Interviewer: The target is a bacterial DUF1080 domain-containing protein: MELYSKSRIEGSFKGWTGRGTYELVNGQIWVQTNYKYKYSHSFQPLTQIWKNGSRFFLGVEGMKDKIEVRRTPTDYQSPHIN

The starting antibody Fv, numbered sequentially along its heavy (H:) and light (L:) chains, is: VH: QVQLVESGGGVVQPGRSLRLSCAASGFTFSSYFMHWVRQTPDRGLEWVAIILSNGAVTFYADSVKGRFTISRDNYKNTLYLQMNSLRAEDTAVYFCARLNFDDDYYEYIDYWGQGTLVTVSS VL: DIQMTQSPSTLSASVGDRVTITCRASQSIDDELAWYQQKPGKAPKLLIYKASTLYTGVPSRFSGSGSGTEFTLTISGLQPDDFVTYYCLQGYFNLTFGQGTKVEIK

Computed backbone of the complex, before any changes:
């Protein structure tokens, strides 16, 4: 893997959570593509995006694991609520 | 007592669609993440999909991605699996399963339904 | 894409024996491994999660160990009801079951 970019989470980070979407302070939005759930809480933790071929992985300060992500601009914020 | 009851299985032709339901009772359904898992005699157990408690986030196995949609109705305490573009290899017994967490947030599946059979054949 | 490989596929043993079933992960999954037992015609039943934590109500003859890529389920003093199929499950990244190990009476 090679380091692709560095940033911070915009606002509060709640771990690998039920939204599966990670907005960074650099304006990038990344969507979790594989299931992983682990609660955490921190404010604007440091982030790294790692690249391995065509695959991307998000690391966040305080989490020992990385998750696979893809960059959006998808309209995946559609709710499945009701 | 926790109960999970699947329904909606049957025999269908390849390329057709089928919708499975899982009726939940005996627990606060809206507080739990839910899985679909399928099983064949030859291939054993295979994870299909998960939906998180509020229904907004879902993940799929690569083998079903783009064809299957997991959803839930927390008012009806019901989990769904919409299966489109069915293939012979989708033939299996389909289980719904409840995900739980221990005090350290380690996860495990603690309850399974009895399963519903889906057969995809010409 | 974490692959889980169980060995052996089939194991012959007698009541009272001590047996060991192995799961190997294609990459490190830390301790995020569970073991399930399945009787014919029934849904799977949780035995162990977090590699070594015995689930509530499971007999103490079942134990699990391992971390990283190699994990074992040990059954000390096999009982008649233990001659069934066992699966490991990784929960590190998505979910992947092993192929299963059938424990048969010798």
């Amino acid at each position: 893997m090679e380091l692709y970019s560095k940033s911070r989470i915009e606002g509060s980070f709640k771990g690998w959570t039920g939204r599966g979407t990670y907005e960074l302070v650099n304006g990038q939005i990344w969507v979790q593509t594989n299931y992983k759930y682990k609660y955490s809480h921190s404010f604007q933790p440091l982030t790294q995006i790692w690249k391995n071929g065509s695959r991307f992985f998000l690391g966040v300060e305080g989490m020992k694991d990385k998750i696979e992500v893809r960059r959006t601009p998808t309209d995946y914020q559609s709710p499945h609520i009701n | 007592q926790v109960q999970l009851v699947e329904s909606g299985g049957g025999v269908v032709q390849p390329g057709r669609s089928l919708r499975l339901s899982c009726a939940a009772s005996g627990f606060t359904f809206s507080s739990y993440f839910m899985h679909w898992v399928r099983q064949t005699p030859d291939r054993g157990l295979e994870w299909v999909a998960i939906i998180l408690s509020n229904g907004a986030v879902t993940f799929y196995a690569d083998s079903v991605k783009g064809r299957f949609t997991i959803s839930r109705d927390n008012y009806k305490n019901t989990l769904y699996l919409q299966m489109n573009s069915l293939r012979a290899e989708d033939t299996a017994v389909y289980f719904c399963a409840r995900l739980n967490f221990d005090d350290d947030y380690y996860e495990y599946i603690d309850y399974w339904g009895q399963g519903t059979l889906v057969t995809v054949s010409s | 894409d974490i692959q889980m490989t169980q060995s052996p596929s089939t194991l012959s043993a007698s009541v009272g024996d001590r047996v060991t079933i192995t799961c190997r992960a294609s990459q490190s999954i830390d301790d995020e491994l569970a073991w399930y037992q399945q009787k014919p015609g029934k849904a799977p039943k949780l035995l162990i999660y977090k590699a070594s934590t015995l689930y509530t109500g499971v007999p103490s003859r079942f134990s699990g160990s391992g971390s990283g890529t190699e994990f074992t389920l040990t059954i000390s003093g096999l009982q008649p009801d233990d001659f069934v199929t066992y699966y490991c499950l990784q929960g590190y990244f998505n979910l992947t079951f092993g192929q299963g190990t059938k424990v048969e009476i010798k």

Designer: Every structure and binding outcome here is predicted, and none is measured.

Interviewer: Would phenylalanine in place of H:Ile50, aspartate in place of H:Leu52 and glutamate in place of L:Asp30 mature affinity?

Designer: No, predicted affinity erodes, and no reliable pose emerges. Originally, H:Ile50 and H:Leu52 rest against target Tyr35, while L:Asp30 pairs with target Lys64. Extra bulk or charge beside that ring may be unwelcome.

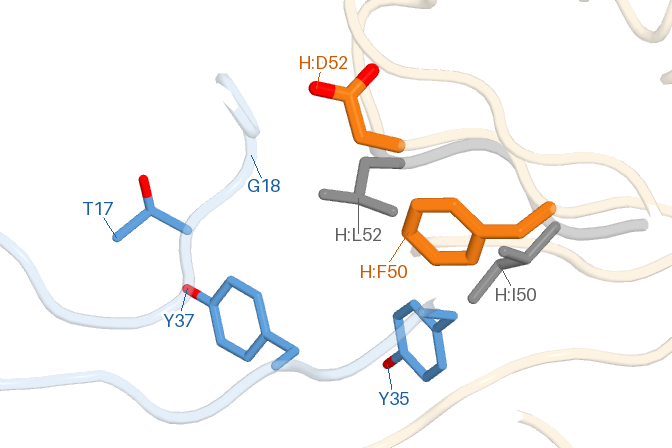
Aspartate at H:52 and phenylalanine at H:50 are overlaid on the earlier pose near target Gly18 and Tyr35, with old side chains gray, new ones orange and target residues blue. Throughout, dashed lines are the polar contacts of just the one model drawn; the text counts only contacts that most of the models share.

Interviewer: With arginine in place of H:Phe101, aspartate in place of H:Tyr105 and glutamate in place of L:Phe93, do we lose affinity?

Designer: No, the predicted gain is large, and this becomes the baseline. In CDR-H3, arginine inherits the contact with target Tyr37, and aspartate grazes Tyr37 and Tyr39. In CDR-L3, glutamate keeps target Asn34 and Lys36 but leaves Ile67. Acid may suit the nearby lysine, though no mutation earns individual credit.

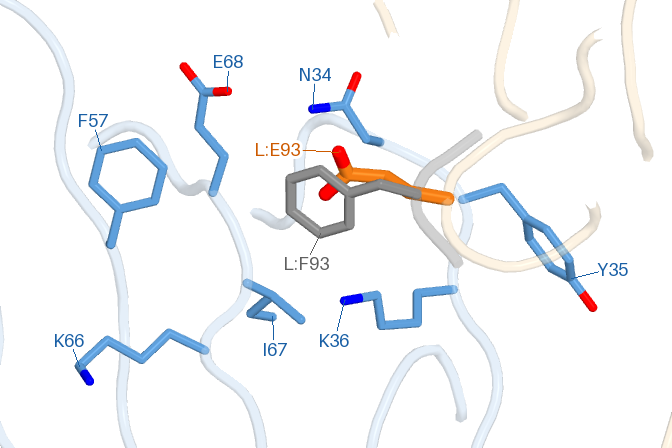
Glutamate at L:93 is shown near target Asn34, Lys36 and Ile67.

Interviewer: Choose one label for tyrosine in place of H:Asp105 with phenylalanine in place of L:Glu93: beneficial, detrimental or neutral.

Designer: Detrimental, strongly so in the prediction. Restoring both aromatics leaves no dependable pose, suggesting that at least one acid matters and H:Arg101 alone is insufficient.

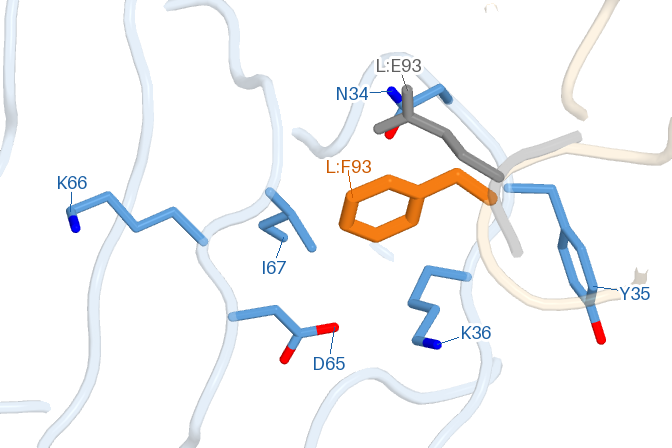
Phenylalanine at L:93 is shown near target Asn34 and Lys36.

Interviewer: Would you expect serine in place of H:Phe59 and arginine in place of L:Glu93 to loosen the hold?

Designer: Yes, it is predicted to loosen greatly, with no credible pose. The CDR-H2 phenylalanine covers target Thr17 and Gln32 through Tyr35, a span serine cannot fill. Arginine also puts positive charge near target Lys36. Either could be responsible.

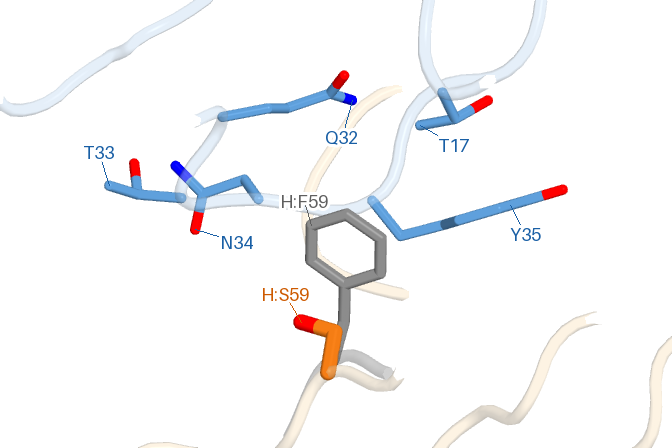
Serine at H:59 is overlaid on the earlier pose near target Gln32 through Tyr35.

Interviewer: Is phenylalanine in place of both H:Leu99 and H:Arg101 an affinity-maturing change?

Designer: No, computed affinity erodes sharply. H:99 goes from brushing target Tyr35 to packing against it, H:101 retains Tyr37, and H:Phe33 loses Tyr35. Two added rings may crowd this spot.

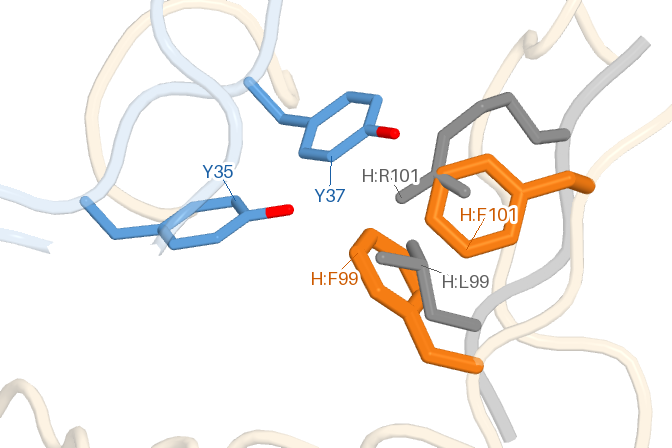
Phenylalanines at H:99 and H:101 are shown with target Tyr35 and Tyr37.

Interviewer: Do threonine in place of H:Val57 and asparagine in place of H:Leu99 cost affinity?

Designer: No, we gain it in the prediction, and both carry forward. Threonine preserves valine's contact with target Arg19, while its hydroxyl allows a hydrogen bond to the Gly18 backbone. Asparagine makes no lasting contact, but H:Asp105 now bonds to the target's Tyr39 backbone.

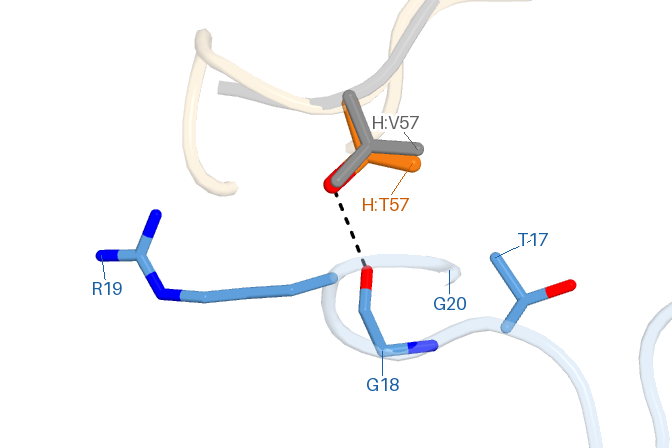
Threonine at H:57 is shown beside target Gly18 and Arg19.

Interviewer: How would you label arginine in place of H:Phe33, tryptophan in place of H:Phe59 and tyrosine in place of L:Asn94?

Designer: Detrimental, by a wide predicted margin. Arginine adds a hydrogen bond to target Tyr35, and tryptophan one to Gly18. However, tryptophan leaves Gln32, H:Thr57 loses its Gly18 bond, and L:94 loses its side-chain bond to the Tyr35 backbone. The new bonds apparently fail to compensate.

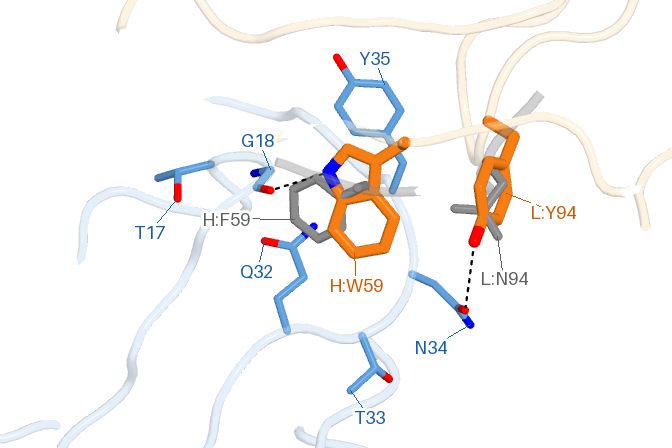
Tryptophan at H:59 and tyrosine at L:94 are shown near target Gly18, Asn34 and Tyr35.

Interviewer: Would tyrosine in place of H:Leu52 and glutamate in place of H:Tyr106 loosen the hold?

Designer: Yes, the modelled hold is much looser, and the pose is uncertain. The leucine touches target Thr17 and Tyr35, whereas H:Tyr106 has no consistent target contact. This pair cannot separate a disturbed interface from a disturbed CDR-H3 loop.

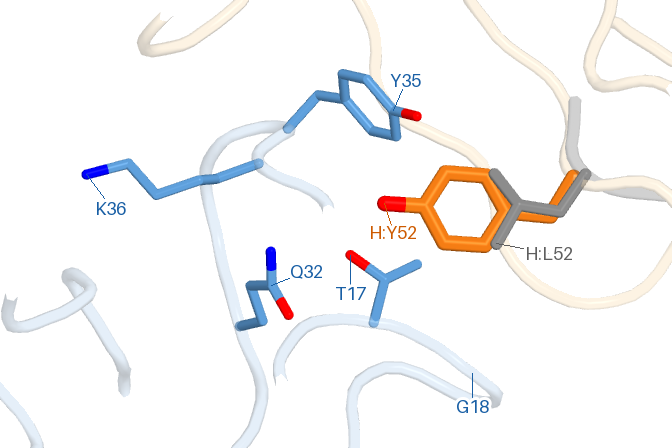
Tyrosine at H:52 is overlaid on the earlier pose near target Thr17 and Tyr35.

Interviewer: Would phenylalanine in place of H:Arg101 and glutamine in place of L:Glu93 mature affinity?

Designer: No, predicted affinity erodes. They still touch target Tyr37 and Asn34 respectively, but H:Asp105 loses Tyr37 and its Tyr39 bond, and L:Asp30 loses its salt bridge to Lys64. The removed charges may help position the loops.

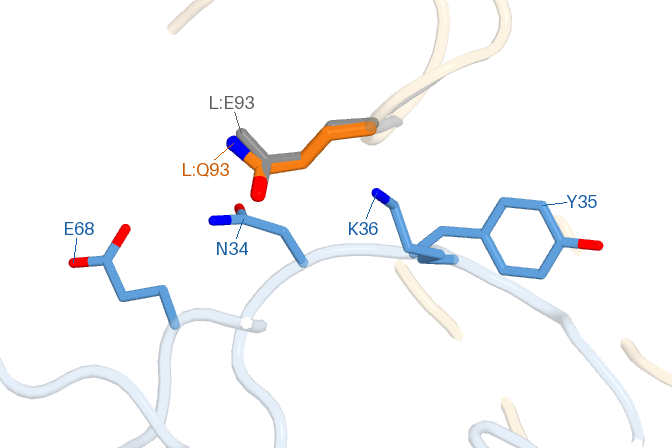
Glutamine at L:93 is shown near target Asn34 and Lys36.

Interviewer: With glycine in place of H:Thr57 and serine in place of L:Asn94, do we lose affinity?

Designer: Yes, computed affinity falls steeply. Glycine gives up the bond to target Gly18 and the Arg19 contact. Serine retains the backbone pairing with target Tyr35 but loses asparagine's other bonds to Asn34 and Tyr35, probably because it is too short.

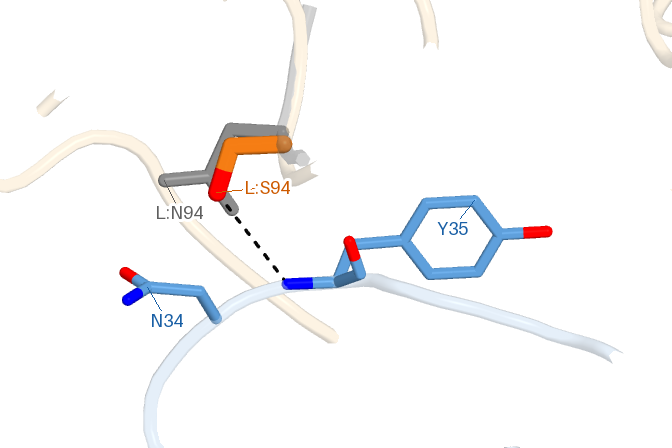
Serine at L:94 is shown beside target Asn34 and Tyr35.

Interviewer: Which label fits tryptophan in place of both H:Phe59 and L:Asp30?

Designer: Detrimental, with a large predicted loss. H:59 still covers target Gln32 through Tyr35, while L:30 trades its Lys64 salt bridge for packing. A salt bridge appears between L:Glu32 and target Lys38, so contacts explain the loss only partly.

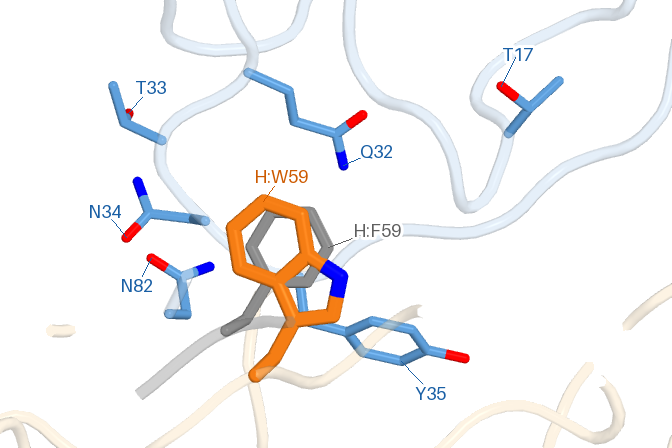
Tryptophan at H:59 is shown against target Gln32 through Tyr35.

Interviewer: Would serine in place of L:Tyr92, isoleucine in place of L:Glu93 and glycine in place of L:Asn94 loosen the hold?

Designer: Yes, drastically in the prediction, leaving no trustworthy pose. This CDR-L3 stretch grips target Asn34 through Lys36 in the baseline, and the mutations remove its ring, charge and hydrogen-bonding amide together.

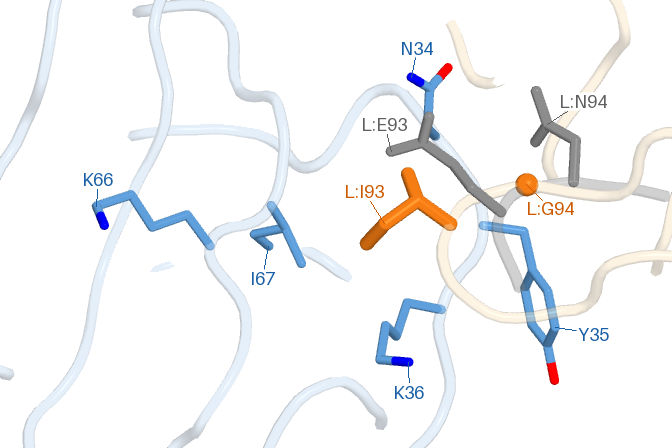
Isoleucine at L:93 and glycine at L:94 are shown near target Asn34 through Lys36.

Interviewer: Do valine in place of H:Arg101 and lysine in place of H:Asp104 mature affinity?

Designer: No, modelled affinity erodes. Valine still meets target Tyr37, but lysine loses aspartate's faint contact with target Lys38, perhaps through repulsion. The hydrogen bonds from H:Thr57 and H:Asp105 also disappear.

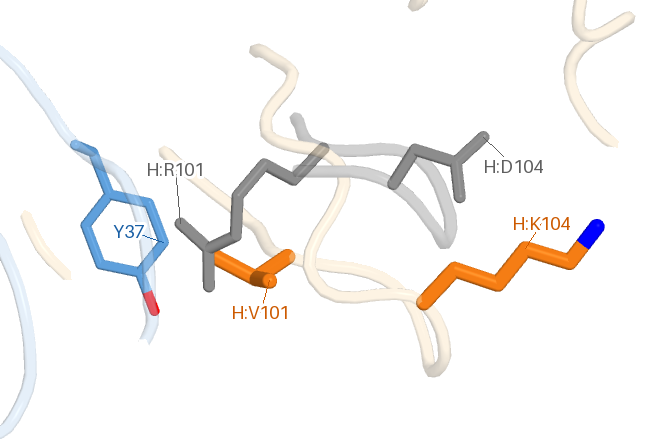
Valine at H:101 and lysine at H:104 are shown with target Tyr37.

Interviewer: Do we lose affinity with valine in place of H:Ile50 and tyrosine in place of H:Asn54?

Designer: Yes, predicted affinity falls. The smaller valine still touches target Tyr35, but H:Glu107 stops packing there, and H:Asp105 loses its Tyr39 bond. Tyrosine forfeits asparagine's light contact with target Gly18 and Arg19. The fit may be less snug.

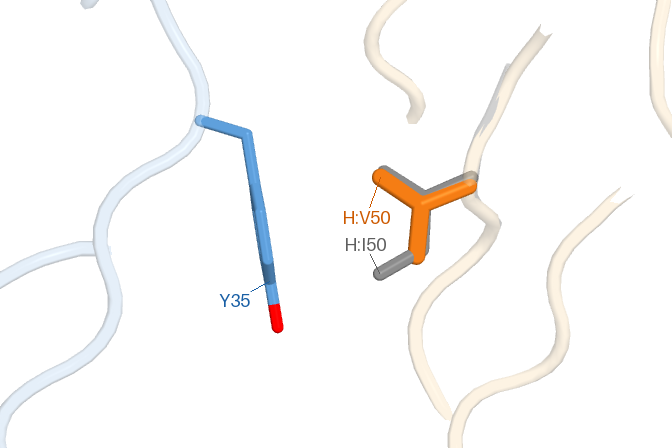
Valine at H:50 is shown beside target Tyr35.

Interviewer: What label would you give tyrosine in place of H:Leu52 with alanine in place of H:Asn99?

Designer: Beneficial, as predicted, so both are kept. Where leucine touches target Thr17 and Tyr35, tyrosine spans Gly18, Tyr35 and Tyr37. Alanine, like asparagine, stays clear of the target. H:Arg101 gains a hydrogen bond to Tyr35, and the H:Asp104 backbone gains one to Lys38. The same tyrosine fares badly alongside glutamate at H:106, so its companions evidently matter.

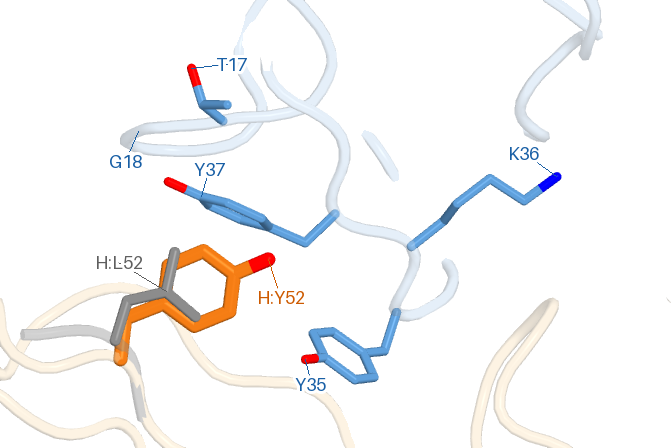
Tyrosine at H:52 is shown near target Gly18, Tyr35 and Tyr37.

Interviewer: Which design is best overall?

Designer: That one, predicted to bind far better than the start: VH: QVQLVESGGGVVQPGRSLRLSCAASGFTFSSYFMHWVRQTPDRGLEWVAIIYSNGATTFYADSVKGRFTISRDNYKNTLYLQMNSLRAEDTAVYFCARANRDDDDYEYIDYWGQGTLVTVSS VL: DIQMTQSPSTLSASVGDRVTITCRASQSIDDELAWYQQKPGKAPKLLIYKASTLYTGVPSRFSGSGSGTEFTLTISGLQPDDFVTYYCLQGYENLTFGQGTKVEIK

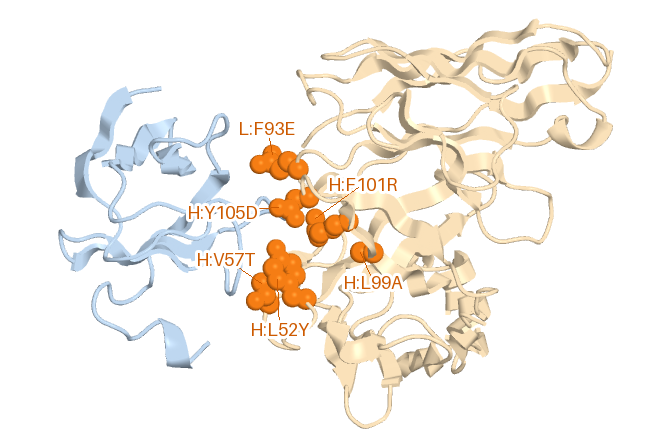
The final complex shows the target pale blue, the binder pale orange and mutated side chains as orange spheres.

Interviewer: What does this target want from a binder?

Designer: The predictions favor enclosing target Tyr35 and Tyr37 with rings and hydrophobic side chains: H:Phe33, H:Ile50, H:Tyr52, H:Phe59 and L:Leu95. H:Arg101 and H:Glu107 add hydrogen bonds to Tyr35.

They also favor polar groups that reach the target's backbone: H:Thr57 to Gly18, L:Asn94 to Tyr35 and H:Asp105 to Tyr39. Acids at L:93 and H:104 appear to suit target Lys36 and Lys38, and H:99 seems best kept small.

They disfavor designs that resize H:Ile50 or H:Phe59, replace H:Arg101 or L:Asn94, or put positive charge beside those lysines. Since the mutations come in groups, each single-position preference remains an inference.